Mutating a Minibinder Against a Dictyobacter Carrier Domain

A site that mixes oily and charged groups poses a double problem: a binder must cover the hydrocarbon while leaving the polar groups with either water or a suitable partner. Such a site lies on a carrier domain-containing protein from Dictyobacter, where leucine and isoleucine side chains are bordered by acidic residues, a serine pair and a lysine. All structures and binding effects described here came from computation, not experiment.

The target sequence, possibly one domain of the protein, was: MTHNSREQDIYPRVATIIRHQVDEDDEITLDTDLLTDLGIESLSFIEIGLAMEKAFGQQFPIADLKRCTTVGDLVQLVIKKVPEEEAASK

The starting 74-residue minibinder was: PSLRVRRKIRAVRKAFNPIADEIIAIANQIVEELGPELPELQREVERIADSILKALVRIFQDWKRELEEADENQ

Co-folded model of the target and the binder:
């Protein structure tokens, strides 16, 4: 298992987006389940996708978002779709 | 925002969920009926569905923001 500095950079930004969406102060981790732990359903997935688009400059198809089960899955989706230069704060 | 406003937002979000689910289901059905031999048309259907879903969310978010602003001014 490698420690990924991109994951450490991207996770807090994704977690902030999720906290705003669910209006919760709960602890969120990479293993937190989007549906069962946070109650995130279809409208909220789309809202998160739009917020992520604004934050990372990439569109996230709703189909890809709904395949994500955990917060970690969302972080990996960002890593996959967003070039390293665009994800980093410039 | 007040508890009354929070309950209203929750209720309206809940009402939007089946609308979003139905749009997704229709798009998936169209993609399946088109079949793998029409991949460009399949992608077009998916783009249209994504655009509709994002527009739906923006409508909800605009309404939510207006309701929250009105509540804060009371």
């Amino acid at each position: 298992m490698t420690h990924n500095s991109r994951e450490q950079d991207i996770y807090p930004r994704v977690a902030t987006i999720i906290r705003h969406q669910v209006d919760e102060d709960d602890e969120i981790t990479l293993d937190t389940d989007l549906l069962t732990d946070l109650g995130i359903e279809s409208l909220s997935f789309i809202e998160i996708g739009l917020a992520m688009e604004k934050a990372f400059g990439q569109q996230f198809p709703i189909a890809d978002l709904k395949r994500c089960t955990t917060v970690g899955d969302l972080v990996q989706l960002v890593i996959k779709k967003v070039p390293e230069e665009e994800a980093a704060s410039k | 925002p007040s508890l009354r406003v929070r309950r209203k937002i929750r209720a309206v979000r809940k009402a939007f969920n089946p609308i979003a689910d139905e749009i997704i289901a229709i798009a998936n059905q169209i993609v399946e009926e088109l079949g793998p031999e029409l991949p460009e048309l399949q992608r077009e259907v998916e783009r249209i569905a994504d655009s509709i879903l994002k527009a739906l969310v923006r409508i909800f978010q605009d309404w939510k923001r207006e309701l929250e602003e009105a509540d804060e001014n009371q």

Two binder helices lay against the site, the first meeting the region around target Glu41 to Leu43, the second crossing target Ile46, Leu50 and Ile62. Each round modified the best design so far and was judged against it. Residues below belong to the binder unless identified as the target's.

Round 1. Arginine was put in place of Glu66, a second-helix residue with no steady target contact. Predicted binding was essentially unchanged, and the mutation was not kept. Arginine found no partner either, which probably explains why the charge reversal mattered so little.

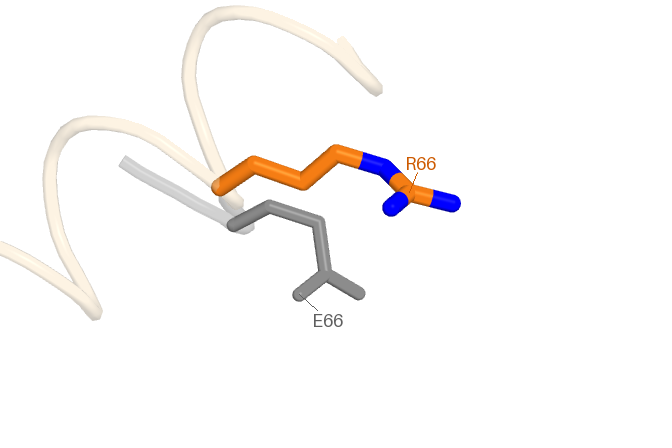
Arginine in place of Glu66, with no target residue near enough to draw; close-ups show the old side chain in gray, the new in orange and target residues in blue. Only one of the repeated predictions is pictured each time, with dashes for its possible hydrogen bonds; the discussion ignores those that don't recur across predictions.

Round 2. Isoleucine took the place of Trp63, which also lay on the second helix without a lasting hold on the target. The variant performed about equally in silico and was set aside. Isoleucine likewise stayed clear, suggesting that the large ring was dispensable for the modelled interface.

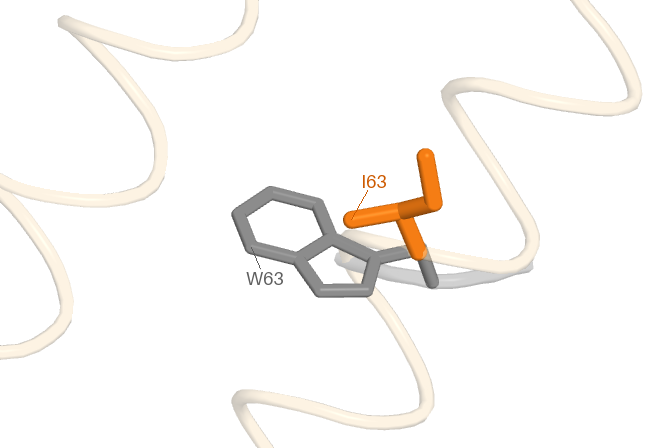
Isoleucine in place of Trp63, with no target residue within drawing range.

Round 3. The first helix received leucine in place of Arg13 and aspartate in place of Asn17. Arg13 had packed against target Leu43 and formed a salt bridge with target Glu47; Asn17 had rested on target Glu41, hydrogen-bonding to it and to the target's Leu43 backbone. The pair was predicted to bind worse and was dropped. No reliable bound arrangement emerged. Leucine cannot form a salt bridge, and aspartate would bring negative charge beside target Glu41, so either could have been responsible.

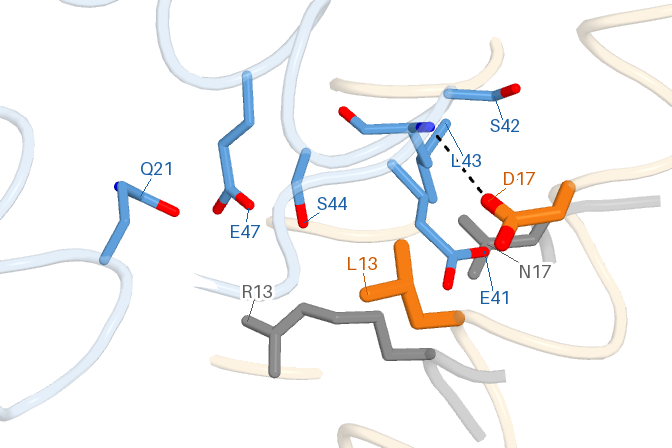
Leucine in place of Arg13 and aspartate in place of Asn17, with target Glu41, Ser42, Leu43 and Glu47.

Round 4. Threonine was tried in place of Ile59, a second-helix residue that did not steadily touch the target. The modelled interaction held level, and isoleucine stayed. Threonine made no regular contact either, so its added polarity presumably went unfelt at the interface.

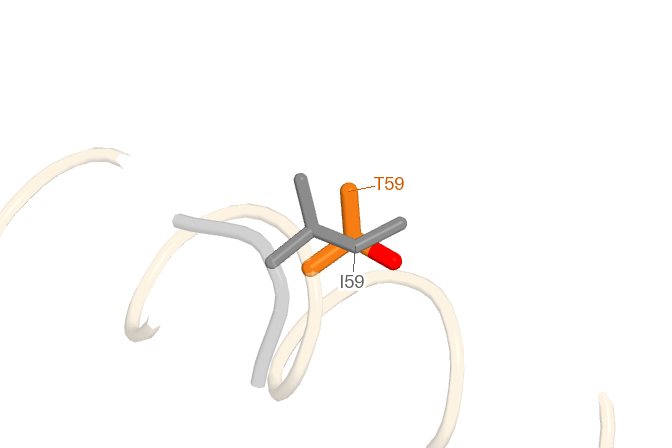
Threonine in place of Ile59, with no target residue close enough to show.

Round 5. Aspartate went in place of Glu32 on the first helix, and glutamate in place of Lys64 on the second. Neither original had a steady target partner. Together they were expected to enhance affinity, and both were carried forward. Asp32 made no contact, while Glu64 lay near the like charge of target Glu47. Elsewhere, Asn17 and Lys54 gained hydrogen bonds to the backbones of target Ser42 and Phe60, respectively, and Lys54 lost a salt bridge to target Glu53. The backbone bonds may have helped, but neither mutation could be credited alone.

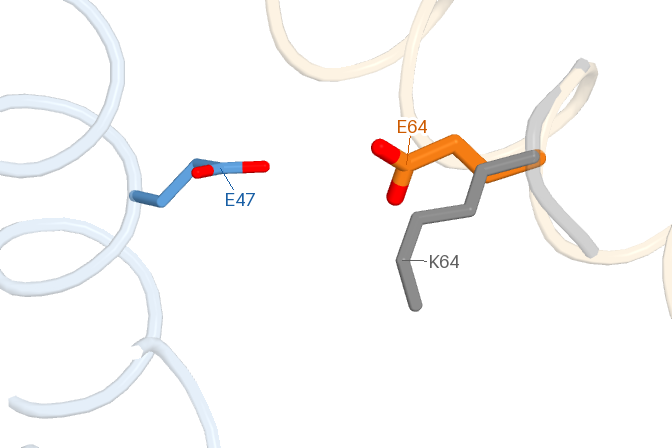
Glutamate in place of Lys64, beside target Glu47.

Round 6. Asparagine was introduced in place of Phe60, whose ring packed from the second helix against target Leu43. The modelled interaction became much weaker, and phenylalanine was retained. The variant could not be placed on the target with confidence. A small polar amide was probably a poor cover for the leucine's hydrocarbon.

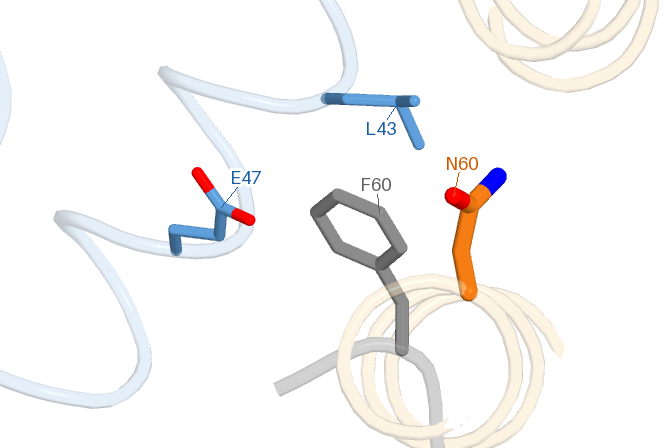
Asparagine in place of Phe60, with target Leu43 and Glu47.

Round 7. Glutamate was placed at position 54 of the second helix, where lysine had lain against target Leu50 and Ile62 and hydrogen-bonded to the target's Phe60 backbone. This variant underperformed in silico and was discarded. Glu54 reached only target Leu50; Arg58 lost its packing on that leucine, and Asn17 its bond to target Ser42. Lysine seemed to suit the spot by combining a long hydrocarbon stem with a hydrogen-bond donor, which glutamate lacks.

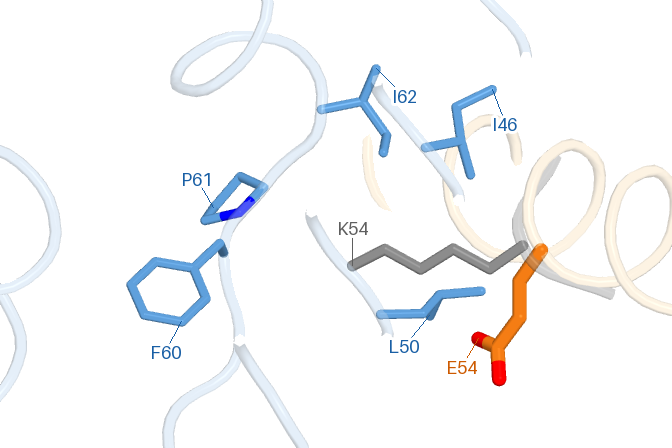
Glutamate in place of Lys54, with target Leu50, Phe60 and Ile62.

Round 8. Asparagine went in place of Arg13, which now hydrogen-bonded to target Ser44 besides engaging target Leu43 and Glu47. The mutation was expected to reduce affinity sharply and was not adopted. No dependable binding geometry was found. Like leucine in round 3, asparagine is shorter and uncharged, suggesting that this position needed arginine's reach and positive charge.

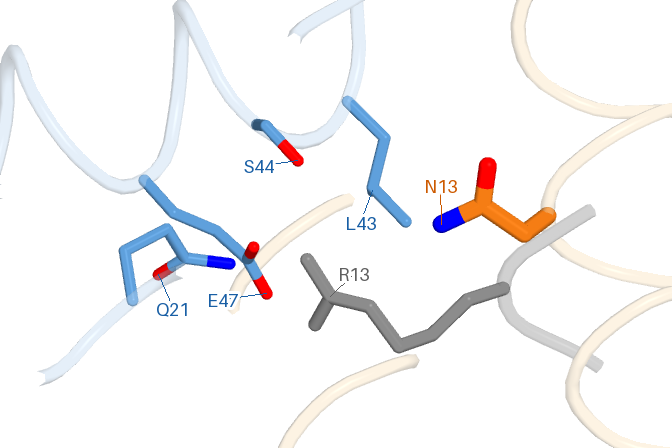
Asparagine in place of Arg13, with target Leu43, Ser44 and Glu47.

Round 9. Alanine was put in place of Val57, which sat on the second helix against target Leu43, Ile46 and Leu50. The design was predicted to bind far worse, so valine remained. Ala57 touched only target Ile46, and the hydrogen bonds from Asn17 to target Ser42 and from Gln61 to target Glu47 disappeared. Alanine may have given up valine's packing without allowing a compensating fit.

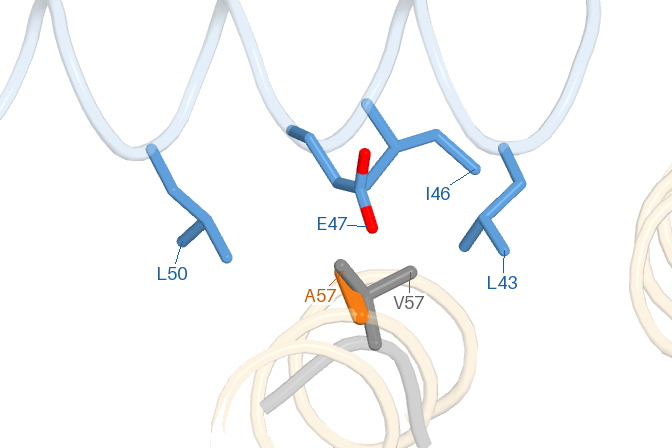
Alanine in place of Val57, with target Leu43, Ile46 and Leu50.

Round 10. Leucine took the place of Glu68, late in the second helix and without a consistent target contact. The modelled interaction grew stronger, and this became the best design so far. Leu68 made no steady contact either, so the contacts did not explain the gain.

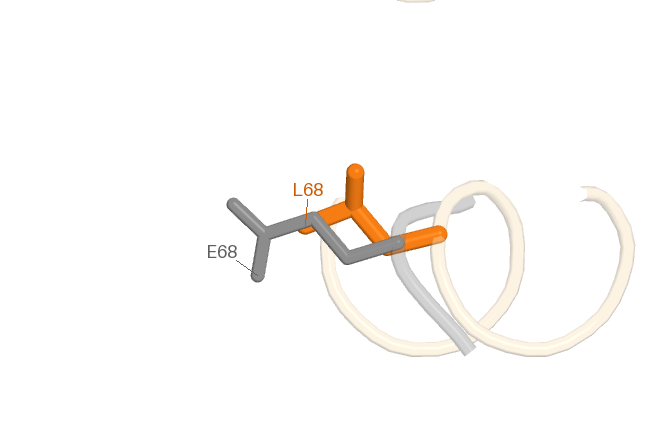
Leucine in place of Glu68, with no target residue near enough to appear.

Round 11. Threonine in place of Ile59, which still had no stable target partner, was tested again with Leu68 present. Expected affinity scarcely moved, and the mutation was left out. Threonine again stayed away from the target.

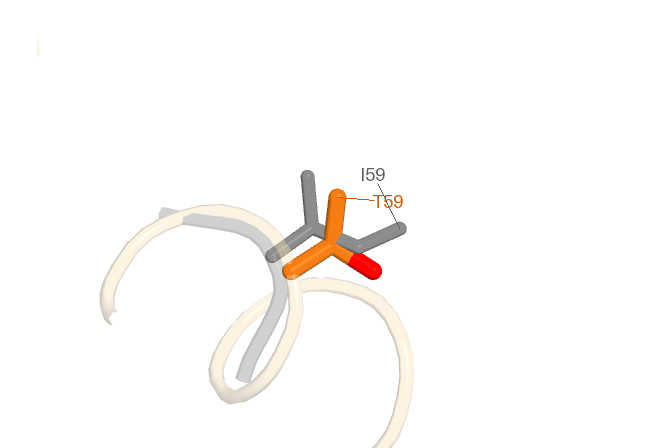
Threonine in place of Ile59, with no target residue in drawing range.

Round 12. Alanine was tried in place of Ser51, a second-helix residue lacking any persistent target contact. The two designs were about even in silico, and serine was kept. Alanine added no contact, and its greater helix-forming tendency brought no evident benefit.

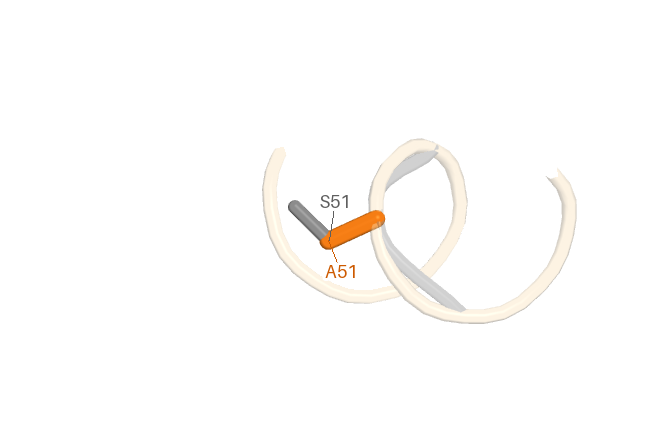
Alanine in place of Ser51, with no target residue close enough to draw.

Round 13. Glycine was introduced in place of Val57, still packed against target Leu43, Ile46 and Leu50. The variant outperformed the best design so far in silico and succeeded it. Gly57 only grazed those residues. Phe60 gained packing on target Glu47, and Asp50 shifted its packing from target Ile62 to Pro61, while Arg13 and Asn17 lost their bonds to target Ser44 and Ser42, respectively. Since alanine had done much worse than valine, smaller was not simply better. Removing the side chain entirely may have let the helix settle in a way that even a methyl group prevented.

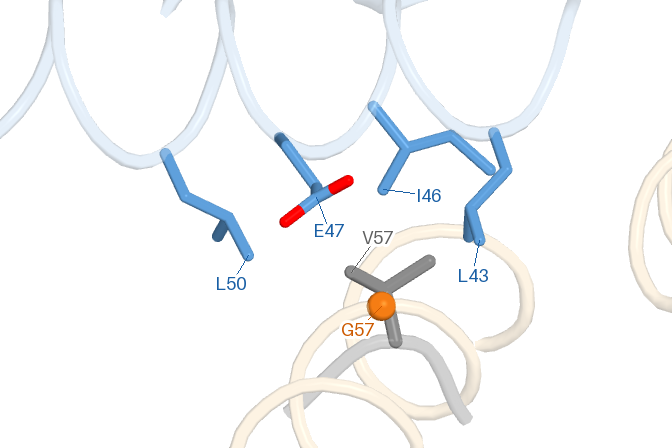
Glycine in place of Val57, with target Leu43, Ile46 and Leu50.

Round 14. Valine went in place of Leu53, which packed from the second helix on target Ile46 and Ile62, and lysine in place of Glu64, which lay near target Glu47. Predicted binding worsened, and neither was kept. Val53 touched both isoleucines, and Lys64 formed a salt bridge with target Glu47. Shorter valine may have fitted less snugly, but the two effects could not be separated; a new salt bridge did not guarantee a predicted gain.

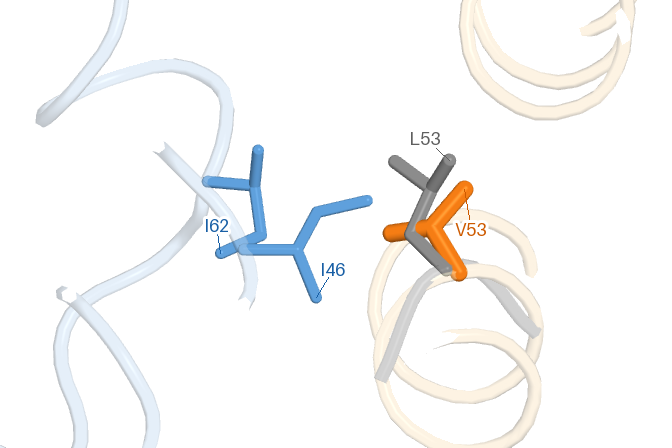
Valine in place of Leu53, with target Ile46 and Ile62.

Round 15. The second helix received glutamate in place of Asp50 and arginine in place of Lys54. Asp50 had rested on target Pro61 and bonded to the target's Ile62 backbone; Lys54 had engaged target Leu50, Ile62 and the Phe60 backbone. The modelled interaction weakened, and the pair was abandoned. Glu50 kept aspartate's contacts, adding packing on target Ile62 and a bond to the target's Ala63 backbone. Arg54 turned instead to target Gln59 and a salt bridge with target Glu53. Losing lysine's contacts may have outweighed these additions, though neither mutation was tested alone.

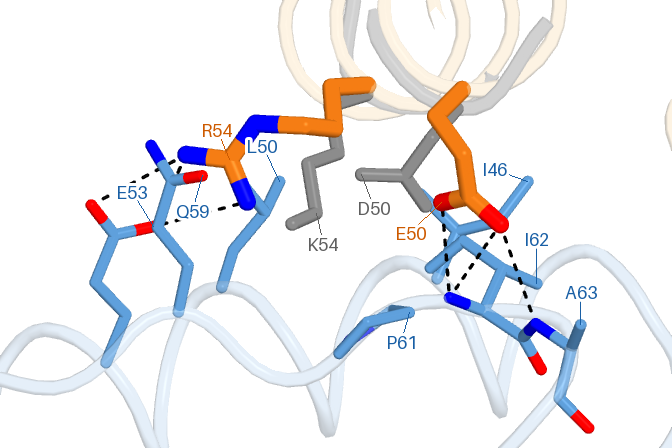
Glutamate in place of Asp50 and arginine in place of Lys54, with target Leu50, Glu53, Gln59, Pro61, Ile62 and Ala63.

Round 16. Tyrosine was put in place of Arg10, a first-helix residue salt-bridged to target Asp23, and alanine in place of Gly57, which skimmed target Leu43, Ile46 and Leu50. A large reduction in affinity was expected, and both were declined. Tyr10 had no steady partner, and Ala57 packed only on target Ile46. Arg13 regained its bond to target Ser44, but the packing that Asp50 and Phe60 had gained in round 13 vanished. The result echoed alanine's earlier showing, although the missing salt bridge may also have contributed.

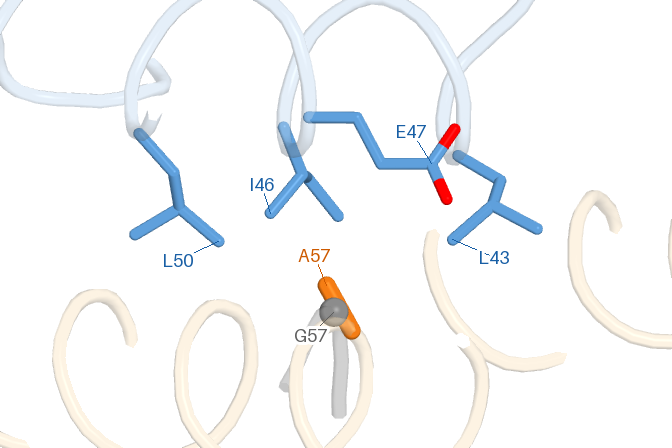
Alanine in place of Gly57, with target Leu43, Ile46 and Leu50.

Round 17. Tyrosine took the place of Leu53, which lay against target Ile46 and Ile62. The variant badly underperformed in silico, and leucine stayed. Its position on the target was uncertain. The rigid, hydroxyl-tipped ring was probably too bulky for a space that leucine fitted.

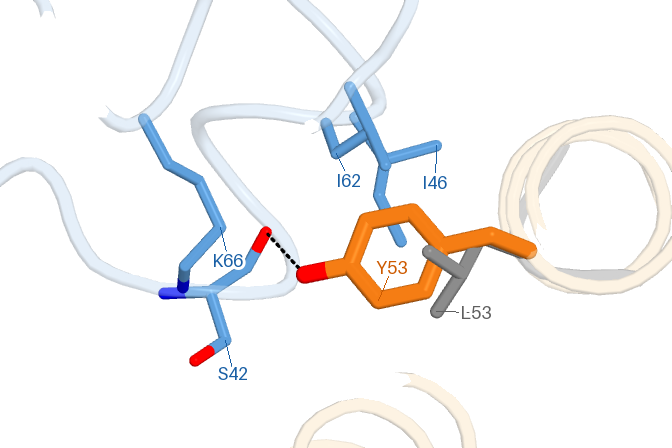
Tyrosine in place of Leu53, with target Ser42, Ile46, Ile62 and Lys66.

Round 18. Threonine went in place of Asp21, and histidine in place of Lys54. From the first helix, Asp21 had hydrogen-bonded to target Ser42 and paired with target Lys66; Lys54 had contacted target Leu50, Ile62 and the Phe60 backbone. The design was predicted to bind much worse and was not pursued. No trustworthy model of the complex resulted. Threonine lacks aspartate's charge and histidine lacks lysine's flexible reach, so either or both may have mattered.

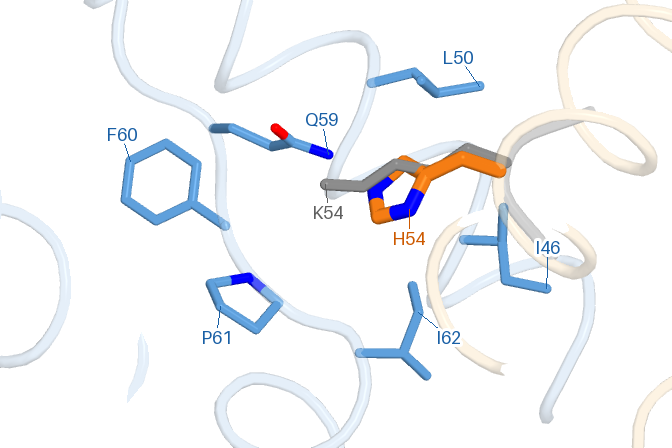
Histidine in place of Lys54, with target Leu50, Phe60 and Ile62.

Round 19. Asparagine was tried in place of Asp50, which packed on target Pro61 and bonded to the target's Ile62 backbone. The mutation was expected to reduce affinity, so aspartate was retained. Asn50 preserved both interactions, but Lys54 lost its hold on target Ile62 and the Phe60 backbone. Aspartate's charge may have helped to position that lysine, one helical turn away.

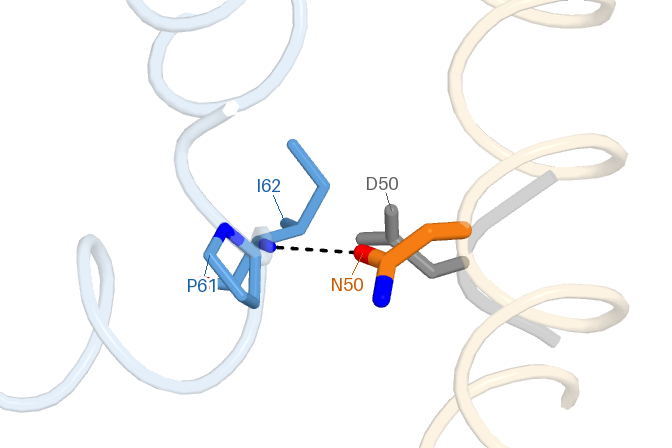
Asparagine in place of Asp50, with target Pro61 and Ile62.

The best design overall came from round 13 and carried Asp32, Gly57, Glu64 and Leu68. It was predicted to bind far better than the starting design, with a confidently modelled interface.

Its sequence was: PSLRVRRKIRAVRKAFNPIADEIIAIANQIVDELGPELPELQREVERIADSILKALGRIFQDWERELLEADENQ

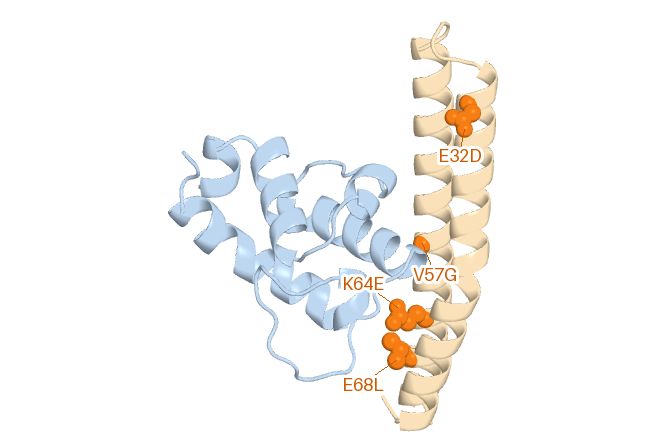
The final complex, with the target in pale blue, the binder in pale orange and side chains that differ from the start as orange spheres.

The predictions favored hydrophobic cover of the right shape: Phe60, accompanied by Phe16, over target Leu43, and Leu53 against target Ile46 and Ile62. At position 57, glycine was preferred to valine, and alanine fared poorly. Around this center they favored long, positive side chains, with Arg13 reaching target Glu47 and Lys54 crossing target Leu50 and Ile62 to the Phe60 backbone, beside a negative Asp50. Arg10, Asn17 and Asp21 supplied partners for target Asp23, Glu41, Ser42 and Lys66, although these binder positions were changed only in paired mutations.

The predictions argued against a short neutral residue at binder position 13, a small polar one at 60, a bulky ring at 53, an acid at 54 and loss of charge at 50. Mutations away from the interface were mostly neutral, with Leu68 an unexplained exception, and new salt bridges were no substitute for the modelled fit of the whole surface.